Designing an antibody against ribosomal silencing factor RsfS

RsfS is a bacterial protein that dampens translation by keeping the ribosomal subunits apart. The version here comes from Bacillota, and the sequence may cover only one domain. The binding site spans strands, helices and loops, with a mix of hydrophobic and charged side chains.

Target sequence: METKELTQKICEILDFKKAEDITVMDVAELTVIAENFVVATGLNTQHVNSLAENLEDELAKIGVEPIRTEGMREGRWAVLDYGSVIVHIFNDETRLLYSLDKLWGRADNVTKFGRE

Starting antibody Fv: VH: QITLKESGPTLVKPTQTLTLTCTVSGFTSYWEFDHWIRQPPGKALEWLGVIAQEGQTDYNAAFMSRLTITKDNSKNQVVLTMNNMDPVDTATYYCARIWGYIVALEYWGQGTLVTVSS VL: DIQMTQSPSSLSASVGDRVTITCKASQDIKINLAWYQQKPGKAPKLLIYDASKRATGVPDRFSGSGYGTDFTFTISSLQPEDIATYFCQQFLQKPLTFGQGTKLEIK

Here is the predicted structure of the unmutated complex.
Amino acid sequence: METKELTQKICEILDFKKAEDITVMDVAELTVIAENFVVATGLNTQHVNSLAENLEDELAKIGVEPIRTEGMREGRWAVLDYGSVIVHIFNDETRLLYSLDKLWGRADNVTKFGRE
Amino acid sequence: QITLKESGPTLVKPTQTLTLTCTVSGFTSYWEFDHWIRQPPGKALEWLGVIAQEGQTDYNAAFMSRLTITKDNSKNQVVLTMNNMDPVDTATYYCARIWGYIVALEYWGQGTLVTVSS
Amino acid sequence: DIQMTQSPSSLSASVGDRVTITCKASQDIKINLAWYQQKPGKAPKLLIYDASKRATGVPDRFSGSGYGTDFTFTISSLQPEDIATYFCQQFLQKPLTFGQGTKLEIK
């Protein structure tokens, strides 16, 4: 699946499941580990876990499996690595503390999903 | 296993600049944040600052005027530079790293004692 | 800055005793609290994160609880190897701040 198509599908799933502040970062020129990051916020630890599990389950229905996952049950920071797209699902305070969009974001590589 | 090791001078004269290097080896995660923390003898730990993988830093305001943290990803090294050292800066200096999804200072170096005296 | 205050500052107990240490935050930190063990001349070792979750490899006798501003760390049955200084740390916001520590000794 092409990176743009996979990214769009991921964002749609997260949005349907009520994730907040869904942000896409084009990192292809910044790192070799992925082409896009998708960052989203869950309302609490249970919602973070649910978002991560629902995303994995929905993508599995179309034959898309992650290379690896981290933090799927901790409710603070789940990582789903789909190769060209890496998904980060945080609770609110952990997203603010580590600020991946500050780390990887530039004026021209960040897109907010649902505001376009 | 991740290991961290601090290296650099153990004796520094007042007004001199301290440079410490933290060398990280072993398995690493993509979402690594490296911290510098110090512990004056018999006192509480003090957080100095953090550096992210892309080199973005955040510093404790109490130290930021004389503190710089840099990193070299090709060598897996994180460097602390602290200007204008004073005897009150005598402490054991630690580097620490967050590993994976556990959002806490899980991995610590053994620490290096830096004495600041004439 | 969030200040972390521990009580007591030192504690003497016998092997097998239940030991309790408290930590107070100067503002609401929810569950964003960790507990560390530090032996003389050694680096801190993470024991508890998220107020109550044991880090990998940490024995069951160590536990933590609390929410908001008041937190408790417990050793259910003190062992000889548990002689150390214990301290809390908040992870809500920068600067990361630490309690002053509780020195634990065997009677």

Every structure and outcome here comes from computational prediction, and none from an assay. Binder residues are marked heavy or light, and numbering runs sequentially along each chain instead of following an antibody scheme. Each variant is made from the running best, initially the starting antibody.

Problem: Heavy G100 grazes target W77, and heavy V103 rests against target R76, T94 and Y98. Light F91 brushes target L97, while light K94 leans on that residue and hydrogen bonds to its backbone. Is combining heavy G100I and V103F with light F91Y and K94L expected to enhance or reduce affinity?

Solution: It is expected to enhance it, and this variant becomes the running best. Heavy I100 reaches target E70, W77 and V79, and heavy F103 adds target W77. Light Y91 stays peripheral, and light L94 loses the backbone bond. Elsewhere, heavy S29, Y30 and H35 gain hydrogen bonds to target E70, T31 and Y98, respectively. Better burial of target W77 plausibly helps, though no edit is isolated.

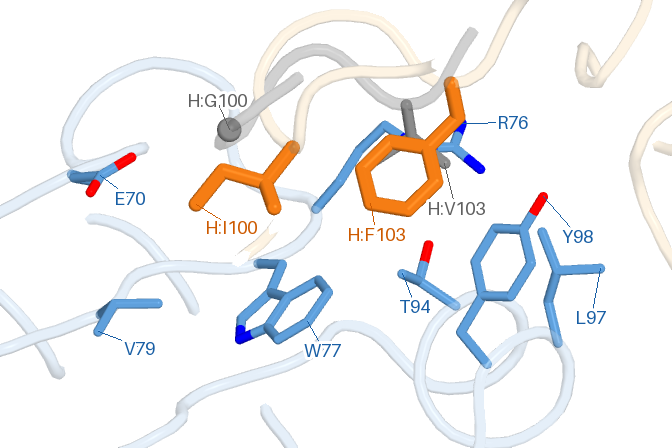
Heavy V103F and G100I near target E70, W77 and Y98, with old side chains gray, new ones orange and target residues blue. Here and below, any dashes link polar atoms that lie close in one sampled model; the discussion ignores those that don't recur across predictions.

Problem: Heavy F33 sits against target W77, Y98 and L103. Should we expect heavy F33N to boost binding?

Solution: No, expect a steep decline. The antibody can no longer be placed reliably, and the edit is dropped. A small, polar asparagine is probably a poor partner for these aromatic and aliphatic neighbors.

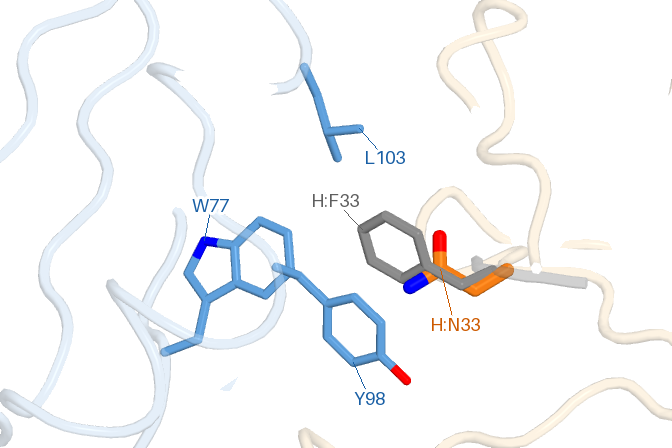
Heavy F33N, laid onto the earlier design's pose, beside target W77, Y98 and L103.

Problem: Heavy S29 hydrogen bonds to target E70, and heavy W31 nestles among target I33, F37, W77, V79, I86 and H88. Heavy F33 meets target W77, Y98 and L103, and light K30 forms a salt bridge with target E93. How is binding affected by heavy S29L, W31Y and F33L with light K30N?

Solution: Very negatively, the prediction says, so the running best stands. No dependable pose emerges. Shrinking the aromatics may leave the hydrophobic patch underfilled, but lost polar contacts could also matter.

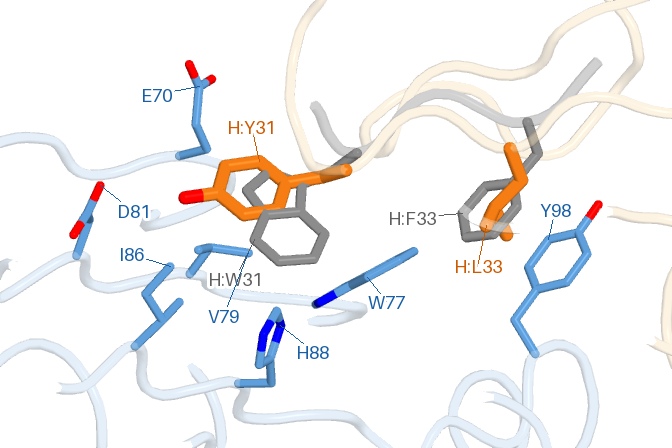
Heavy W31Y and F33L near target W77, V79, I86, H88 and Y98.

Problem: Heavy F27 has no steady contact, heavy W31 fills that hydrophobic patch, heavy Q56 touches target L103, and light N32 hydrogen bonds to target R76 and E93. Do heavy F27W, W31H and Q56M with light N32Y weaken binding?

Solution: Yes, predicted binding falls sharply, and the variant is set aside. Its placement is uncertain, but histidine, smaller and more polar than tryptophan, is a reasonable suspect.

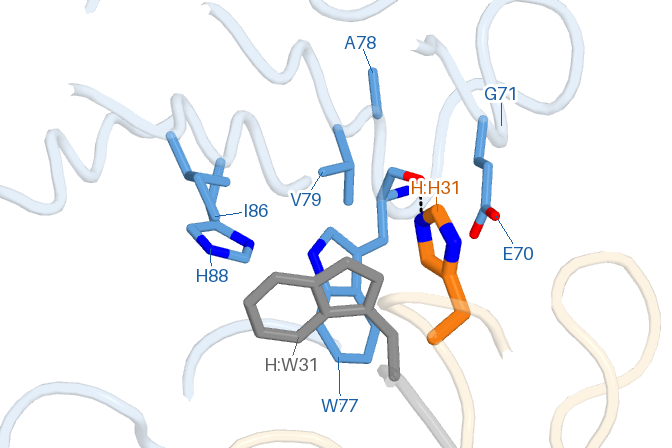
Heavy W31H near target W77, V79, I86 and H88.

Problem: Heavy W99, in CDR-H3, makes no lasting contact with the target. Would heavy W99T leave the antibody binding any differently from the running best?

Solution: Yes, it is predicted to bind more strongly, and the edit is carried forward. Threonine makes no lasting contact either, so contacts do not explain the gain.

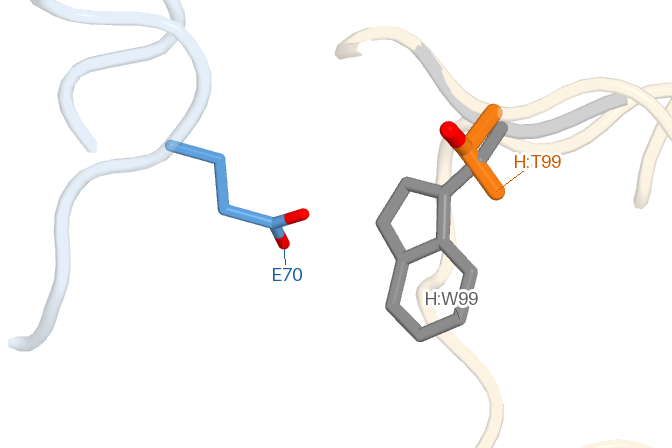
Heavy W99T with target E70.

Problem: Heavy E32 has no steady partner, heavy I98 rests on target Y98, and heavy Y101 lies against target E70, G71 and E74. Light K30 pairs with target E93. What do heavy E32D, I98T and Y101E with light K30R do to binding?

Solution: They strengthen predicted binding, giving a new running best. Light R30 forms salt bridges with target D92 and E93, and light K53 gains one with target E74. Heavy E101 hydrogen bonds to the backbone of target G71, heavy T98 only grazes target Y98, and heavy D32 stays unengaged. The added polar contacts may outweigh the repulsion from having heavy E101 and light D50 near target E74.

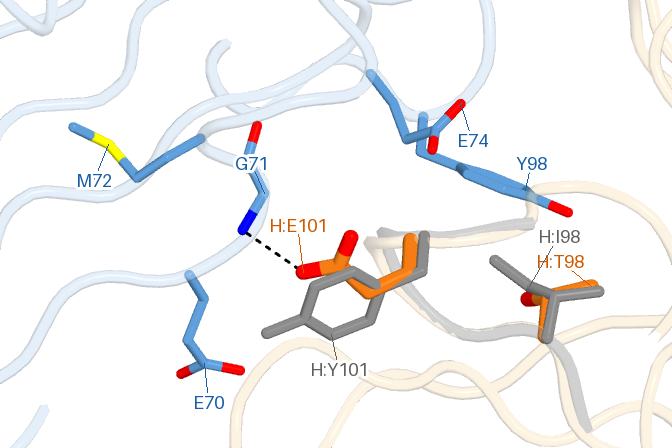
Heavy Y101E and I98T near target G71, E74 and Y98.

Problem: Heavy W31 occupies the hydrophobic patch, heavy Q56 touches target L103 and W104, and heavy I100 covers target E70, W77 and V79. Light N32 bonds to target R76 and E93. Are heavy W31L, Q56E and I100H with light N32R expected to enhance or reduce affinity?

Solution: They are expected to reduce it greatly, and are discarded. The complex has no trustworthy arrangement. Poorer hydrophobic fit is one possible cause, and placing an arginine near target R76 is another.

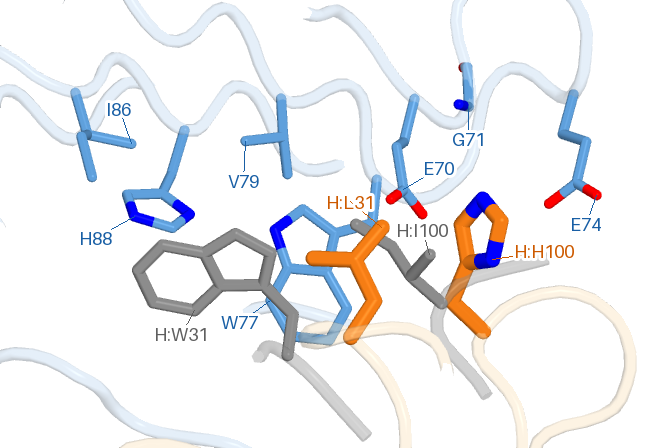
Heavy W31L and I100H near target E70, W77, V79 and I86.

Problem: Heavy E54 hydrogen bonds to target T31 and touches target W104, while heavy D58 pairs with target K102. Light R30 bridges to target D92 and E93, and light Y91 skims target R76 and L97. Should we expect heavy E54V and D58A with light R30V and Y91W to boost binding?

Solution: No, expect a large decline, so the running best stays. No reliable pose is found. Replacing charged side chains with nonpolar ones removes their salt bridges and hydrogen bonds, which probably contributes.

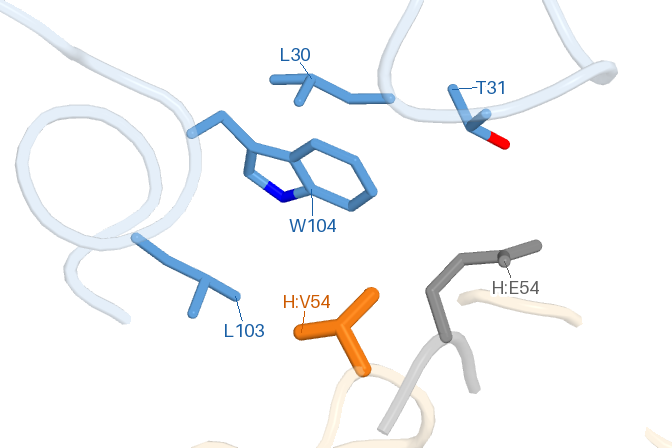
Heavy E54V near target L30, T31, L103 and W104.

Problem: Heavy E54 engages target T31 and W104, and heavy E101 bonds to the backbone of target G71. Light N32 bonds to target R76 and E93, and light L94 lies on target L97 and Y98. How is binding affected by heavy E54R and E101D with light N32R and L94Y?

Solution: Modelled binding suffers badly, and the edits are not kept. Without a credible pose, new contacts cannot be read. Long, positive arginines may fit poorly where shorter side chains make hydrogen bonds.

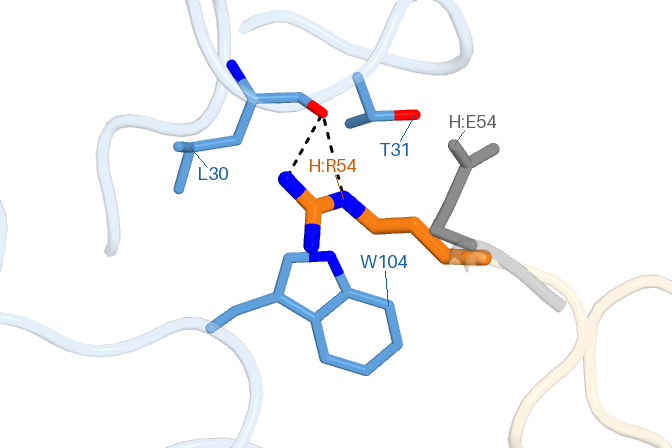
Heavy E54R near target L30, T31 and W104.

Problem: Light L94, in CDR-L3, contacts target L97 and Y98. Does light L94I weaken binding?

Solution: No, predicted binding looks unaffected, and the running best keeps leucine. Isoleucine retains only target Y98, and heavy H35 loses its hydrogen bond to that tyrosine. A similarly sized hydrophobic side chain seems sufficient.

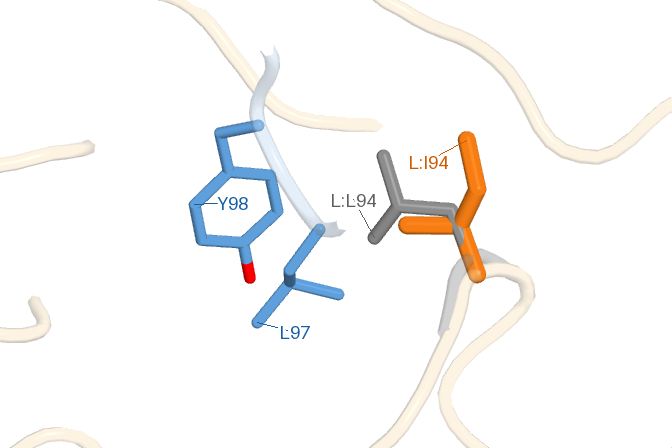
Light L94I beside target L97 and Y98.

Problem: Heavy E101 bonds to target G71, and heavy F103 lies against target R76, W77, T94 and Y98. Heavy E106 has no steady contact, and light Q93 brushes target L97. Would heavy E101K, F103P and E106G with light Q93L leave the antibody binding any differently?

Solution: No, computed binding is essentially the same, and the running best is unchanged. Heavy K101 grazes target E74, heavy P103 keeps only target R76, heavy G106 stays unengaged, and light L93 still brushes target L97. Heavy Y30 loses target T31 and W104. Reduced repulsion around target E74 might offset the losses, but the contacts give no clear explanation.

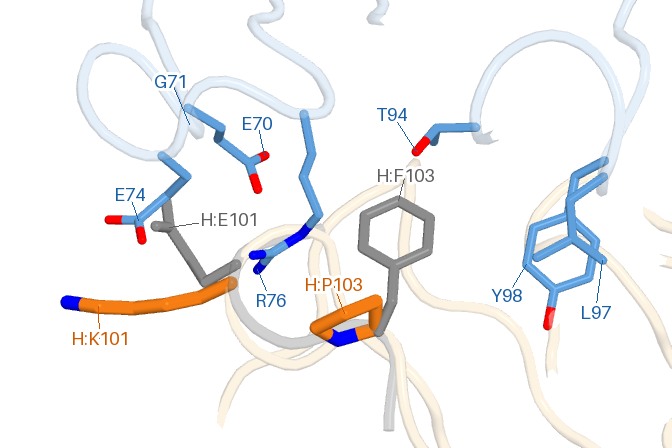
Heavy F103P and E101K near target G71, E74, R76 and Y98.

Problem: Heavy H35 hydrogen bonds to target Y98. Light R30 pairs with target D92 and E93, light N32 bonds to target R76 and E93, and light Y49, in the framework, skims target E74. What does heavy H35M with light R30V, N32Y and Y49R do to binding?

Solution: It weakens predicted binding, and the variant is dropped. Heavy M35 touches target Y98 without bonding, and light V30 only grazes target E93. Light Y32 rests on its old partners and bonds to target N91 instead. Light R49 pairs with target E74 but approaches the like-charged target R76. The new contacts apparently fail to repay the lost ones.

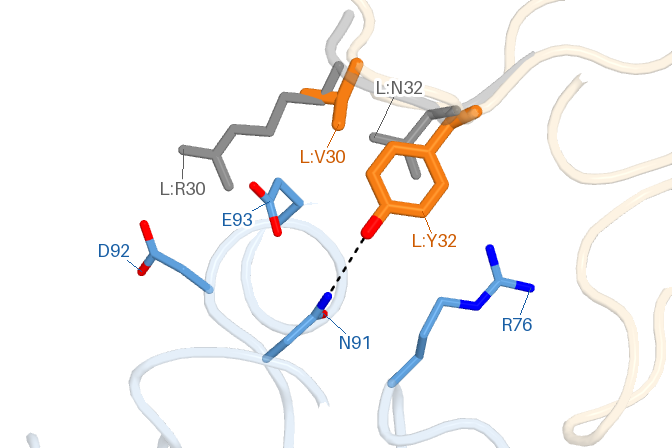
Light N32Y and R30V near target R76, N91, D92 and E93.

Problem: Heavy F33 meets target W77, Y98 and L103, and heavy V50 touches target Y98. Heavy I100 covers target E70, W77 and V79, and heavy E101 bonds to target G71. Are heavy F33L, V50Y, I100W and E101S expected to enhance or reduce affinity?

Solution: They are expected to reduce it, so the running best holds. Heavy L33 keeps only target Y98, heavy Y50 adds target L103, heavy W100 trades target V79 for G71, and heavy S101 disengages. Heavy H35 also loses its hydrogen bond. Looser packing around target W77 and V79 may be responsible.

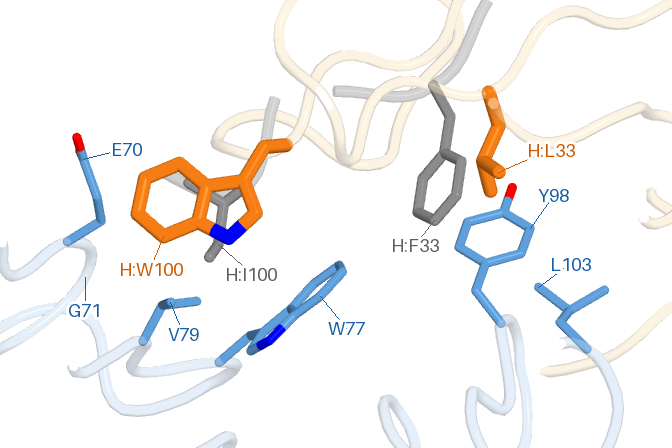
Heavy I100W and F33L near target W77, V79, Y98 and L103.

Problem: Heavy T98 grazes target Y98, heavy I100 and F103 both press on target W77 and its surroundings, and heavy E106 has no steady partner. Should we expect heavy T98I, I100G, F103V and E106A to boost binding?

Solution: No, expect a large decline, and the edits are left behind. Heavy I98 regains target Y98 and heavy A106 stays unengaged, but heavy G100 merely skims target G71 and W77, and heavy V103 keeps only target R76. Heavy Y30 and W31 lose contacts too. Since a variant carrying heavy F103P holds steady, losing heavy I100 is the likelier cause, though this is not tested alone.

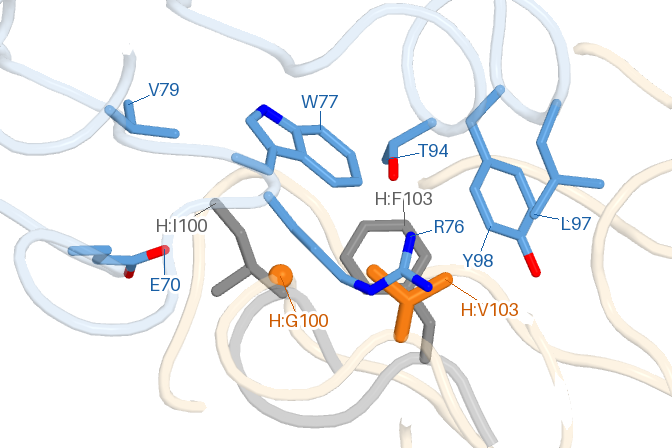
Heavy F103V and I100G near target R76, W77, V79 and Y98.

The overall best, predicted to bind far better than the start, carries heavy E32D, I98T, W99T, G100I, Y101E and V103F with light K30R, F91Y and K94L.

Final antibody: VH: QITLKESGPTLVKPTQTLTLTCTVSGFTSYWDFDHWIRQPPGKALEWLGVIAQEGQTDYNAAFMSRLTITKDNSKNQVVLTMNNMDPVDTATYYCARTTIEIFALEYWGQGTLVTVSS VL: DIQMTQSPSSLSASVGDRVTITCKASQDIRINLAWYQQKPGKAPKLLIYDASKRATGVPDRFSGSGYGTDFTFTISSLQPEDIATYFCQQYLQLPLTFGQGTKLEIK

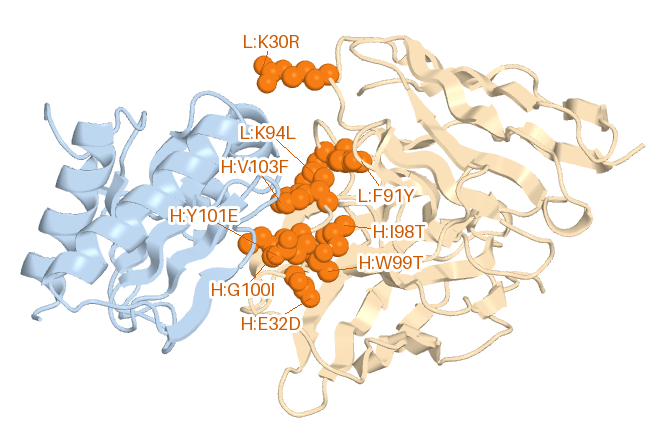
The final complex, with the target pale blue, the binder pale orange and side chains that differ from the start as orange spheres.

The predictions favor a hydrophobic core around target W77, V79 and Y98, supplied by tryptophan at heavy 31, phenylalanine at heavy 33 and isoleucine at heavy 100. Of these, only heavy 33 is tested alone. They also favor threonine over tryptophan at heavy 99, while heavy 101, heavy 103 and light 94 appear to allow some variety.

Around that core, the favored designs keep polar partners: heavy E54 for target T31, heavy D58 for target K102, light R30 for target D92 and E93, and light N32 for target R76 and E93. The predictions argue against making the core side chains smaller or more polar and, on the evidence of combined edits, against stripping the surrounding charges or putting a bulky residue at light 32.